An arginine, placed where a loop gives way to a helix, was the most distinctive residue of the site on the target, a DinB family protein from Weeksellaceae. The binder was a nanobody whose CDR3 lay against it. All structures and binding outcomes described here came from prediction, and none was measured.

Target sequence: MNYQILRTIIDTELKRFEIISEDEWVYKASPEKWSRKEILGHLCDSAFTNIRRFVVTQYKENENIVYDQDEWVKAQNYQNIPAAEVINLWKDCSHCRKYAR

Starting nanobody: QVQLQESGGGVVGPGGSLRLACAFSGRTISDFLMAWFRQTPGEERDFVAAISRRGDRTSYGDFVEGRFTITRDNAKNTVNLQMNFLKPEDTADYYCAARDGRAGHFDFDYWGQGTQVTVSS

Here is the predicted structure of the unmutated complex.
């Protein structure tokens, strides 16, 4: 992905996140559905896993790295983390692929 | 049942001003985050501005450069976009959009039909 295109996407999404209140971040339509905050947290979990895949494949062949996304969202406890912190984590995770060597 | 109707578009010279309005009906606007987007033919929609349900937070696209102001009047079920110092690059169809604050997603669910803004000499 072109770095300027990626940066534009990230900056645009950040602006949309800034107007969302904490009660809107934590709202769950039902107990089994993720809130907005948990969805954003899951995107961070996916990025962490992809970074691990990128690194491991440079020194191991045919490694299949998988994770349990529901258990990760539970364990990370994104619901109880301030939205600003999850947003910052998402921003940093979204930038990490551009620096992979 | 939610419906959005934009108005106030038109033709203006460079450096001019326009005030767009979005009439919201079917439900109470105070439950919704409101936004403006714009689109030129053959391109994806660009984020212009957004405003929180209570109006205490606003956000703008980088190209706005302080020239536009989004406001809302929840008693009148309206959202406005004051556009100043207009440039030819601002020529586009402008769309009002709404998202229920209690929705469990980030997408805007309701869109108007758009109003054309043309900036030319």
């Amino acid at each position: 992905m072109n770095y300027q295109i990626l940066r534009t996407i990230i900056d645009t999404e950040l602006k949309r996140f800034e107007i969302i209140s904490e009660d809107e971040w934590v709202y769950k339509a039902s107990p089994e559905k993720w809130s907005r905050k948990e969805i954003l947290g899951h995107l961070c979990d996916s990025a962490f896993t992809n970074i691990r895949r990128f690194v491991v494949t440079q020194y191991k062949e045919n490694e299949n790295i998988v994770y349990d996304q529901d258990e990760w969202v539970k364990a990370q406890n994104y619901q109880n983390i301030p939205a600003a912190e999850v947003i910052n984590l998402w921003k940093d995770c979204s930038h990490c692929r551009k620096y992979a060597r | 049942q939610v419906q959005l109707q934009e108005s106030g578009g038109g033709v203006v010279g460079p450096g001019g001003s326009l005030r767009l309005a979005c009439a919201f009906s079917g439900r109470t606007i105070s439950d919704f985050l409101m936004a403006w987007f714009r689109q030129t033919p053959g391109e994806e929609r660009d984020f212009v501005a957004a405003i929180s349900r209570r109006g205490d937070r606003t956000s703008y696209g980088d190209f706005v450069e302080g020239r536009f102001t989004i406001t809302r009047d929840n008693a009148k079920n309206t959202v406005n976009l004051q556009m100043n110092f207009l440039k030819p690059e601002d020529t586009a169809d402008y769309y009002c959009a709404a998202r229920d604050g209690r929705a469990g997603h980030f997408d805007f669910d309701y869109w108007g039909q758009g109003t054309q803004v043309t900036v030319s000499s």

Numbering is sequential along each chain rather than by an antibody scheme. The arginine, target R36, formed hydrogen bonds with the CDR3 backbone, while the binder's CDR1 and CDR2 covered target K15, I19, I20 and E24. Each step mutated the incumbent, the best nanobody up to that point.

With R53→E/R102→E/F106→S in place, the binder was predicted to underperform the starting design by far, and no reliable complex emerged. In CDR2, R53 had formed salt bridges with target D23 and E24, which glutamate would be expected to repel. In CDR3, R102 had rested on target Y27 and F106 on a largely hydrophobic patch. Any of these losses could have contributed.

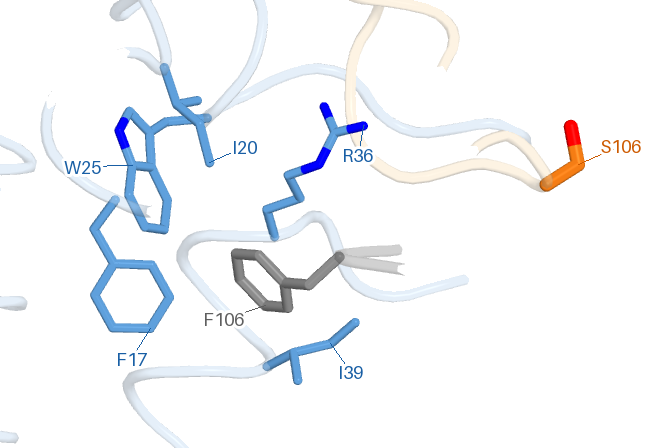
F106→S laid onto the earlier pose near target F17, I20, W25, R36 and I39, with the old side chain gray, the new one orange and target residues blue. Dashes in these pictures mark polar contacts in a single prediction; only those that persist from model to model count as bonds in the text.

The F106→S variant's modelled grip on the target was far looser than before, again without a dependable pose. The phenylalanine had packed against target F17, I20, W25, R36 and I39. Serine is small and polar, and probably left this greasy surface uncovered.

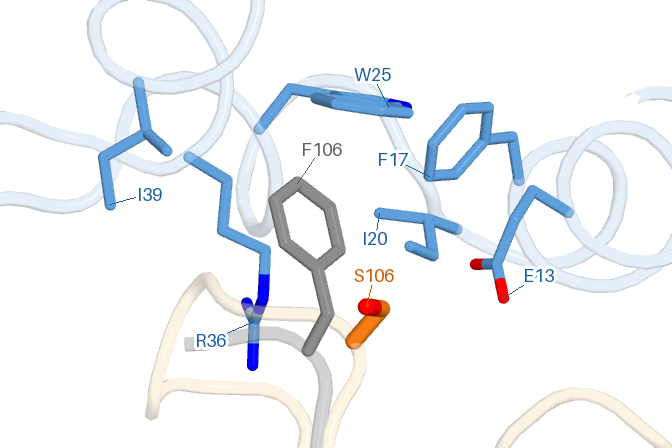
F106→S laid onto the earlier pose beside target F17, I20, W25, R36 and I39.

In the S52→H/S59→H/R102→K variant, predicted recognition of the target was much poorer than in the incumbent, and the binder could not be placed with confidence. In CDR2, S52 had grazed target I19, and S59 had hydrogen-bonded to the backbone of target K15. Histidine rings may have crowded these spots, although the lysine facing target Y27 could not be excluded as a cause.

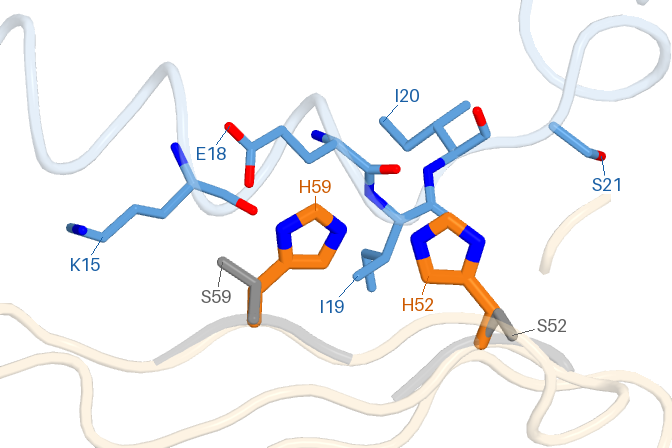
S59→H and S52→H laid onto the earlier pose near target K15, E18, I19 and I20.

With F108→Y, the modelled complex seemed more tightly bound, and this variant became the incumbent. Neither ring made a steady target contact from this CDR3 position, so the contacts did not explain the gain from an added hydroxyl.

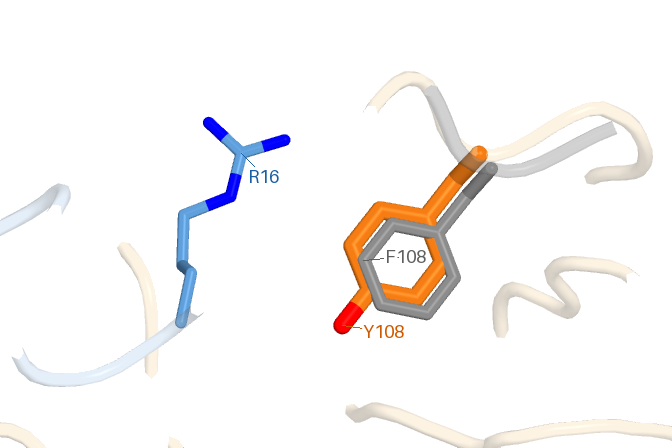
F108→Y with target R16.

With R99→M/A103→D/G104→A in CDR3, the binder was predicted to outbind the incumbent by a wide margin, and it took over. R99 had sat close to the like charge of target R36, whereas neutral methionine lightly touched target R16 and R36. D103 kept the backbone hydrogen bond to R36, and A104 settled against target S35, though binder F106 lost touch with target I39. Less positive charge near the arginines plausibly helped, but no mutation was tested alone.

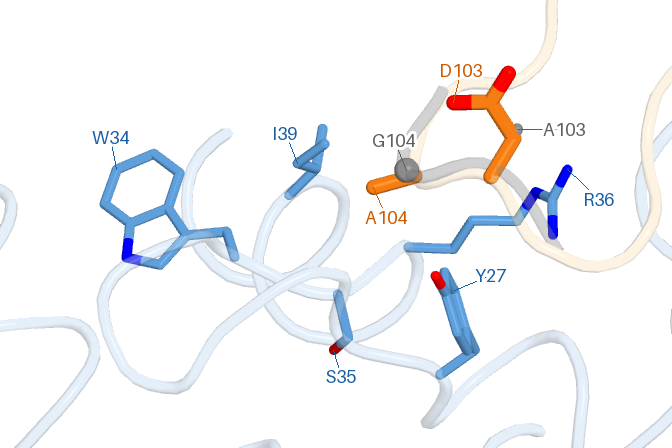
G104→A and A103→D near target Y27, W34, S35 and R36.

The I51→V/G101→K/H105→D variant's computed grip was looser than before. V51 in CDR2 still only brushed target I19. In CDR3, both new residues preserved the backbone bonds to target R36, and K101 also reached target E24. Elsewhere, contacts shifted and framework Y60 lost its hydrogen bond to target K15, but the local changes offered no clear explanation.

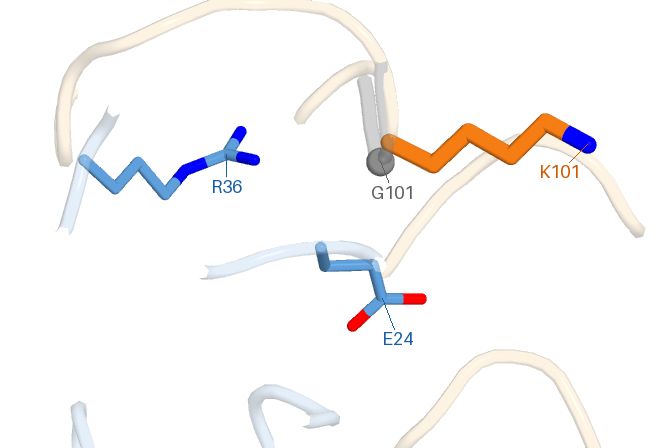
G101→K beside target E24 and R36.

In the F106→I variant, predicted recognition was about equal to that of the incumbent, which was retained. Isoleucine kept the backbone hydrogen bond to target R16 and the packing on R36, but gave up target F17, I20 and W25. Set beside the serine result, this suggested that the position needed hydrophobic bulk but not an aromatic ring.

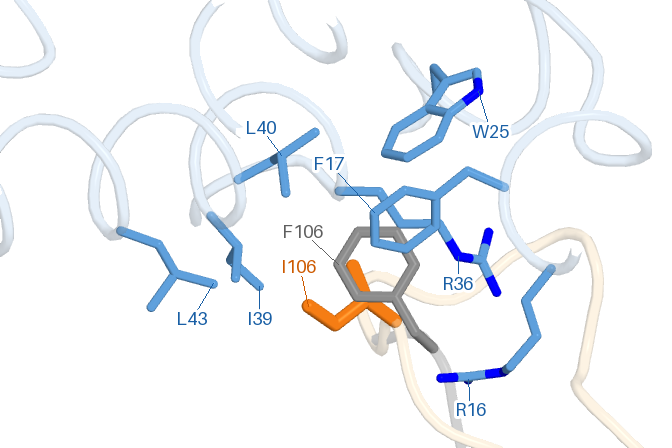
F106→I among target R16, F17, W25, R36 and I39.

With A50→G/S52→T/R102→P, the modelled complex seemed about as tightly bound, and the incumbent stood. In CDR2, glycine drew back from target I19, while threonine stayed against it. Proline rested on target Y27 as arginine had, suggesting that this contact did not depend on a positive charge.

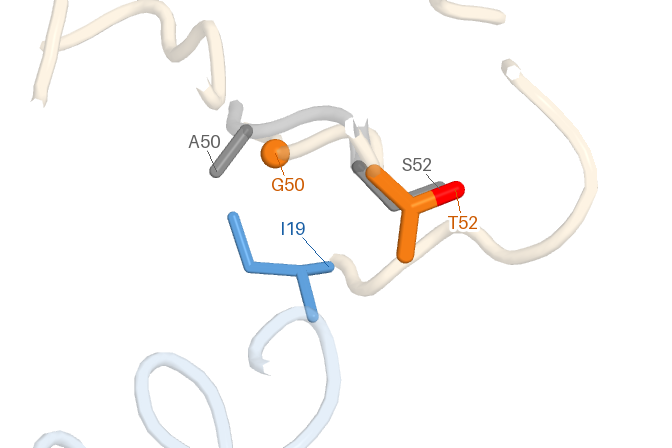
S52→T and A50→G beside target I19.

With S59→N/G101→L/F106→I in place, the binder was predicted to outbind the incumbent, and all three mutations were carried forward. N59 hydrogen-bonded to target E18 and the K15 backbone, as serine had. L101 traded a backbone bond to target R36 for packing on E24, and I106 lay against target R36 and I39. Binder L33 and M99 also came to rest on target R16. Since F106→I alone had made little difference, the gain probably involved the other mutations or the combination.

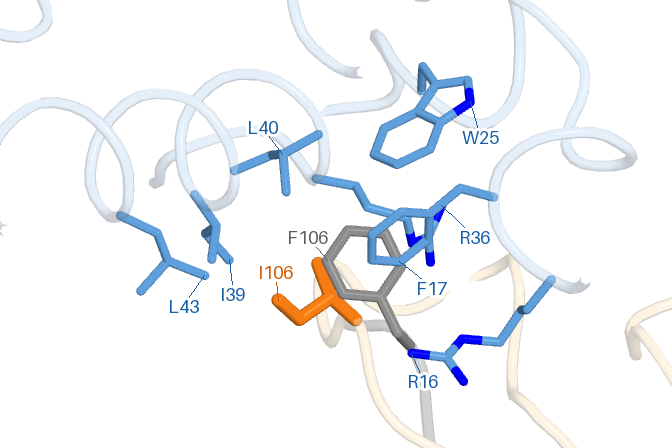
F106→I near target R16, W25, R36 and I39.

The L33→V/D107→N/Y108→W variant's predicted grip was looser than before. In CDR1, L33 had spanned target R16, I19 and I20, but the shorter valine reached only I19. In CDR3, N107 forfeited the salt bridge to target R16, while also removing a like charge near target E13. W108 packed on R16, as tyrosine by then did. A weaker hold on that arginine was a plausible cause.

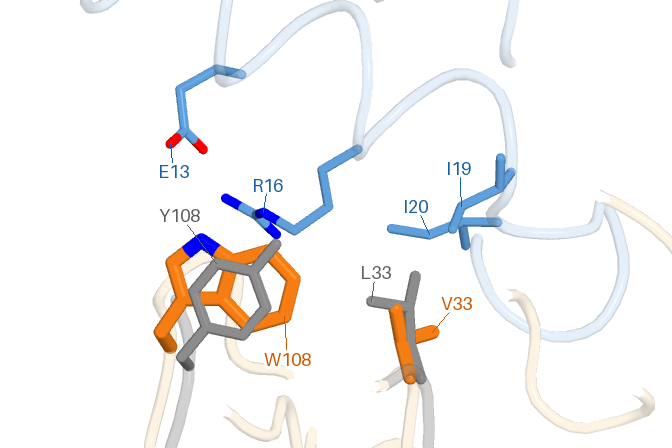
L33→V and Y108→W near target E13, R16, I19 and I20.

In the R57→I/N59→D/A104→Q variant, computed recognition was much poorer than in the incumbent. In CDR2, I57 stayed on target I19 but lost the arginine's hydrogen bond to the backbone of target E18. D59 lost the asparagine's hydrogen bonds and set a negative charge beside E18, which was probably unfavorable. The longer Q104 left target S35 for target K33.

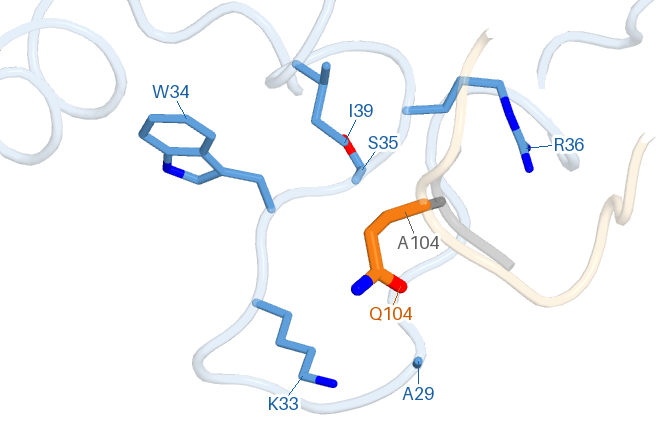
A104→Q near target K33, W34, S35 and R36.

With S52→K/I106→V/D107→Q, the complex was predicted to be far more loosely bound, and no trustworthy arrangement was found. Lysine put a long chain where serine had skimmed target I19, valine trimmed the side chain facing target R36 and I39, and glutamine removed the charge that paired with target R16. Their effects could not be separated.

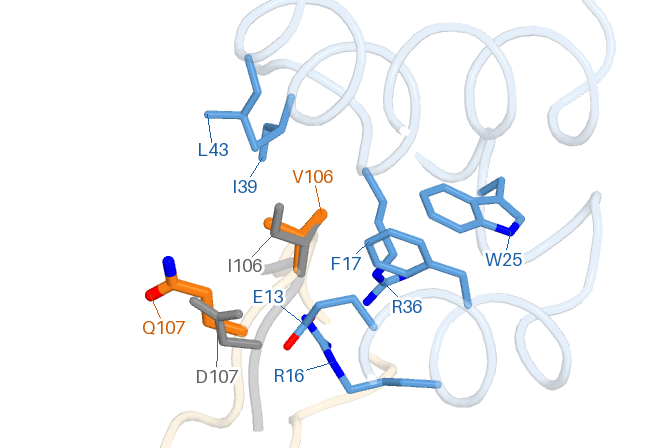
I106→V and D107→Q near target E13, R16, R36 and I39.

With N59→S/I106→F/Y108→F restoring the starting residues, the binder was predicted to fall far short of the incumbent. S59 held target K15 but not E18. F106 regained the broad hydrophobic patch but lacked the backbone bond to target R16, while F108 still packed on R16. Binder L33 slipped off target R16 and I20. Wider contact at position 106 thus did not ensure a better prediction.

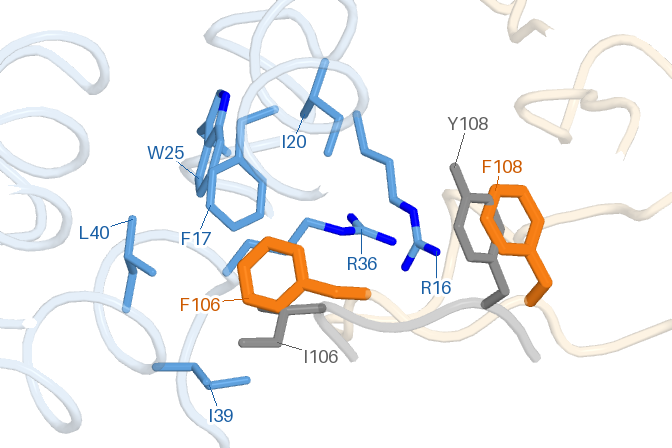
I106→F and Y108→F near target R16, F17, I20, W25 and R36.

The I51→V/S52→K/R57→K variant's modelled grip was far looser than before. V51 remained at the fringe of target I19, and K52 gained a salt bridge to target E24 and a hydrogen bond to the I19 backbone. However, K57 lost the bond to the backbone of target E18, and binder L33 left target R16 and I20. The new lysine contacts may have come at the expense of the surrounding fit.

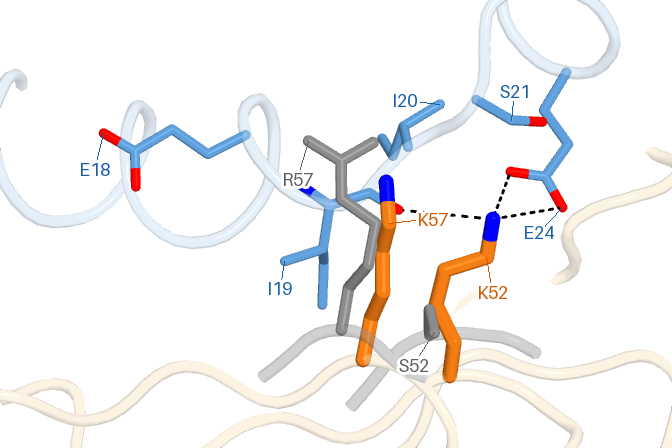
R57→K and S52→K near target E18, I19, I20 and E24.

In the R54→S variant, predicted recognition was roughly equal to that of the incumbent, and the mutation was not kept. Neither side chain steadily engaged the target from this CDR2 position, consistent with its tolerance, although binder I106 picked up target W25.

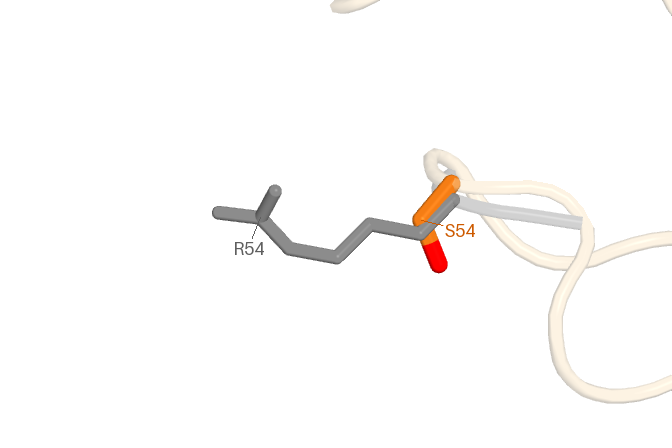
R54→S, with no target residue close enough to be drawn.

With R57→L/N59→Q/Y108→K, the modelled complex seemed much more loosely bound and had no dependable pose. Leucine could not supply the side-chain hydrogen bond to target E18, and glutamine lengthened an amide that had fitted against target K15 and E18. Lysine replaced the ring on target R16 with a potentially repulsive charge.

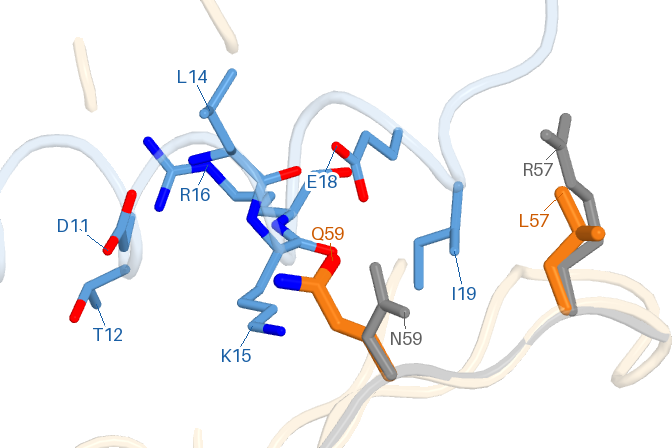
N59→Q and R57→L laid onto the earlier pose near target K15, E18 and I19.

With L33→W/R57→Y/Y108→E in place, the binder was predicted to underperform the incumbent greatly, and its placement was uncertain. Tryptophan may have been too bulky for the leucine's seat on target R16, I19 and I20. Tyrosine replaced the arginine that bonded to target E18, and any attraction between E108 and target R16 did not rescue the combination.

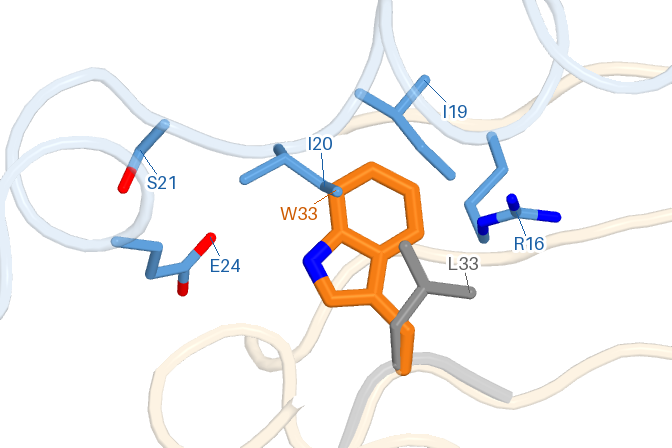
L33→W laid onto the earlier pose beside target R16, I19 and I20.

The L33→I/R57→S/R102→E variant's computed grip was far looser than before. I33 kept target I19 and I20 but not R16. S57 lost the bond to target E18 and scarcely reached I19, and E102 only grazed target Y27. Contact thinned in every CDR, so no single cause could be assigned.

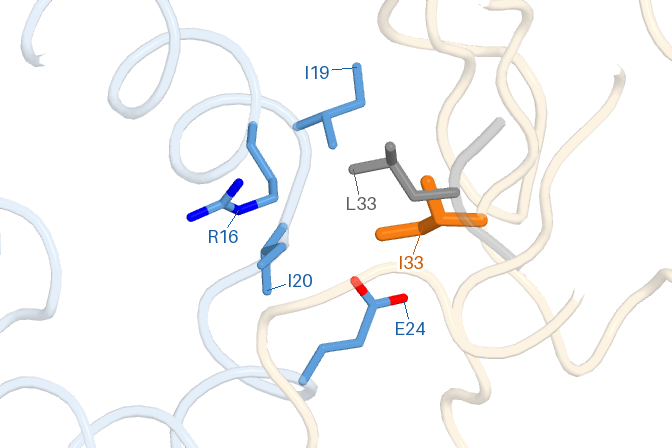
L33→I near target R16, I19, I20 and E24.

The best design overall carried S59→N/R99→M/G101→L/A103→D/G104→A/F106→I/F108→Y. It was predicted to bind far better than the starting nanobody, with a confidently modelled interface.

Final nanobody: QVQLQESGGGVVGPGGSLRLACAFSGRTISDFLMAWFRQTPGEERDFVAAISRRGDRTNYGDFVEGRFTITRDNAKNTVNLQMNFLKPEDTADYYCAAMDLRDAHIDYDYWGQGTQVTVSS

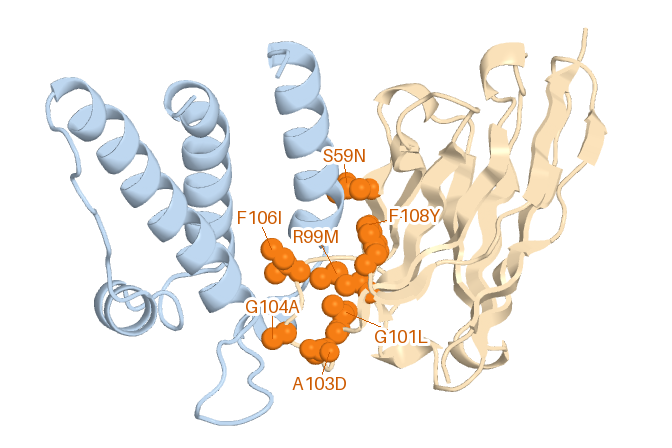
The final complex, with the target pale blue, the binder pale orange and side chains that differ from the start as orange spheres.

The predictions favored a CDR3 that offered backbone hydrogen bonds to target R36 from positions 100, 103 and 105, with neutral methionine at 99 and alanine at 104 against target S35. Position 106 called for a sizeable hydrophobic residue, either isoleucine or phenylalanine. Target R16 was best served by a salt bridge from binder D107 and packing from Y108 and L33, the leucine also covering target I19 and I20. In CDR2, the preferred residues were R57 and N59, hydrogen-bonding along target K15 to E18, and R53, paired with target E24 where binder L101 also packed. Framework F47 and D62 completed the contact with target K15.

The clearest thing to avoid was serine at binder position 106. On the weaker evidence of combined mutations, the predictions also disfavored replacing L33, R57 or D107, bulky residues at 52, an acid beside target E18, and positive charge next to target R16 or R36.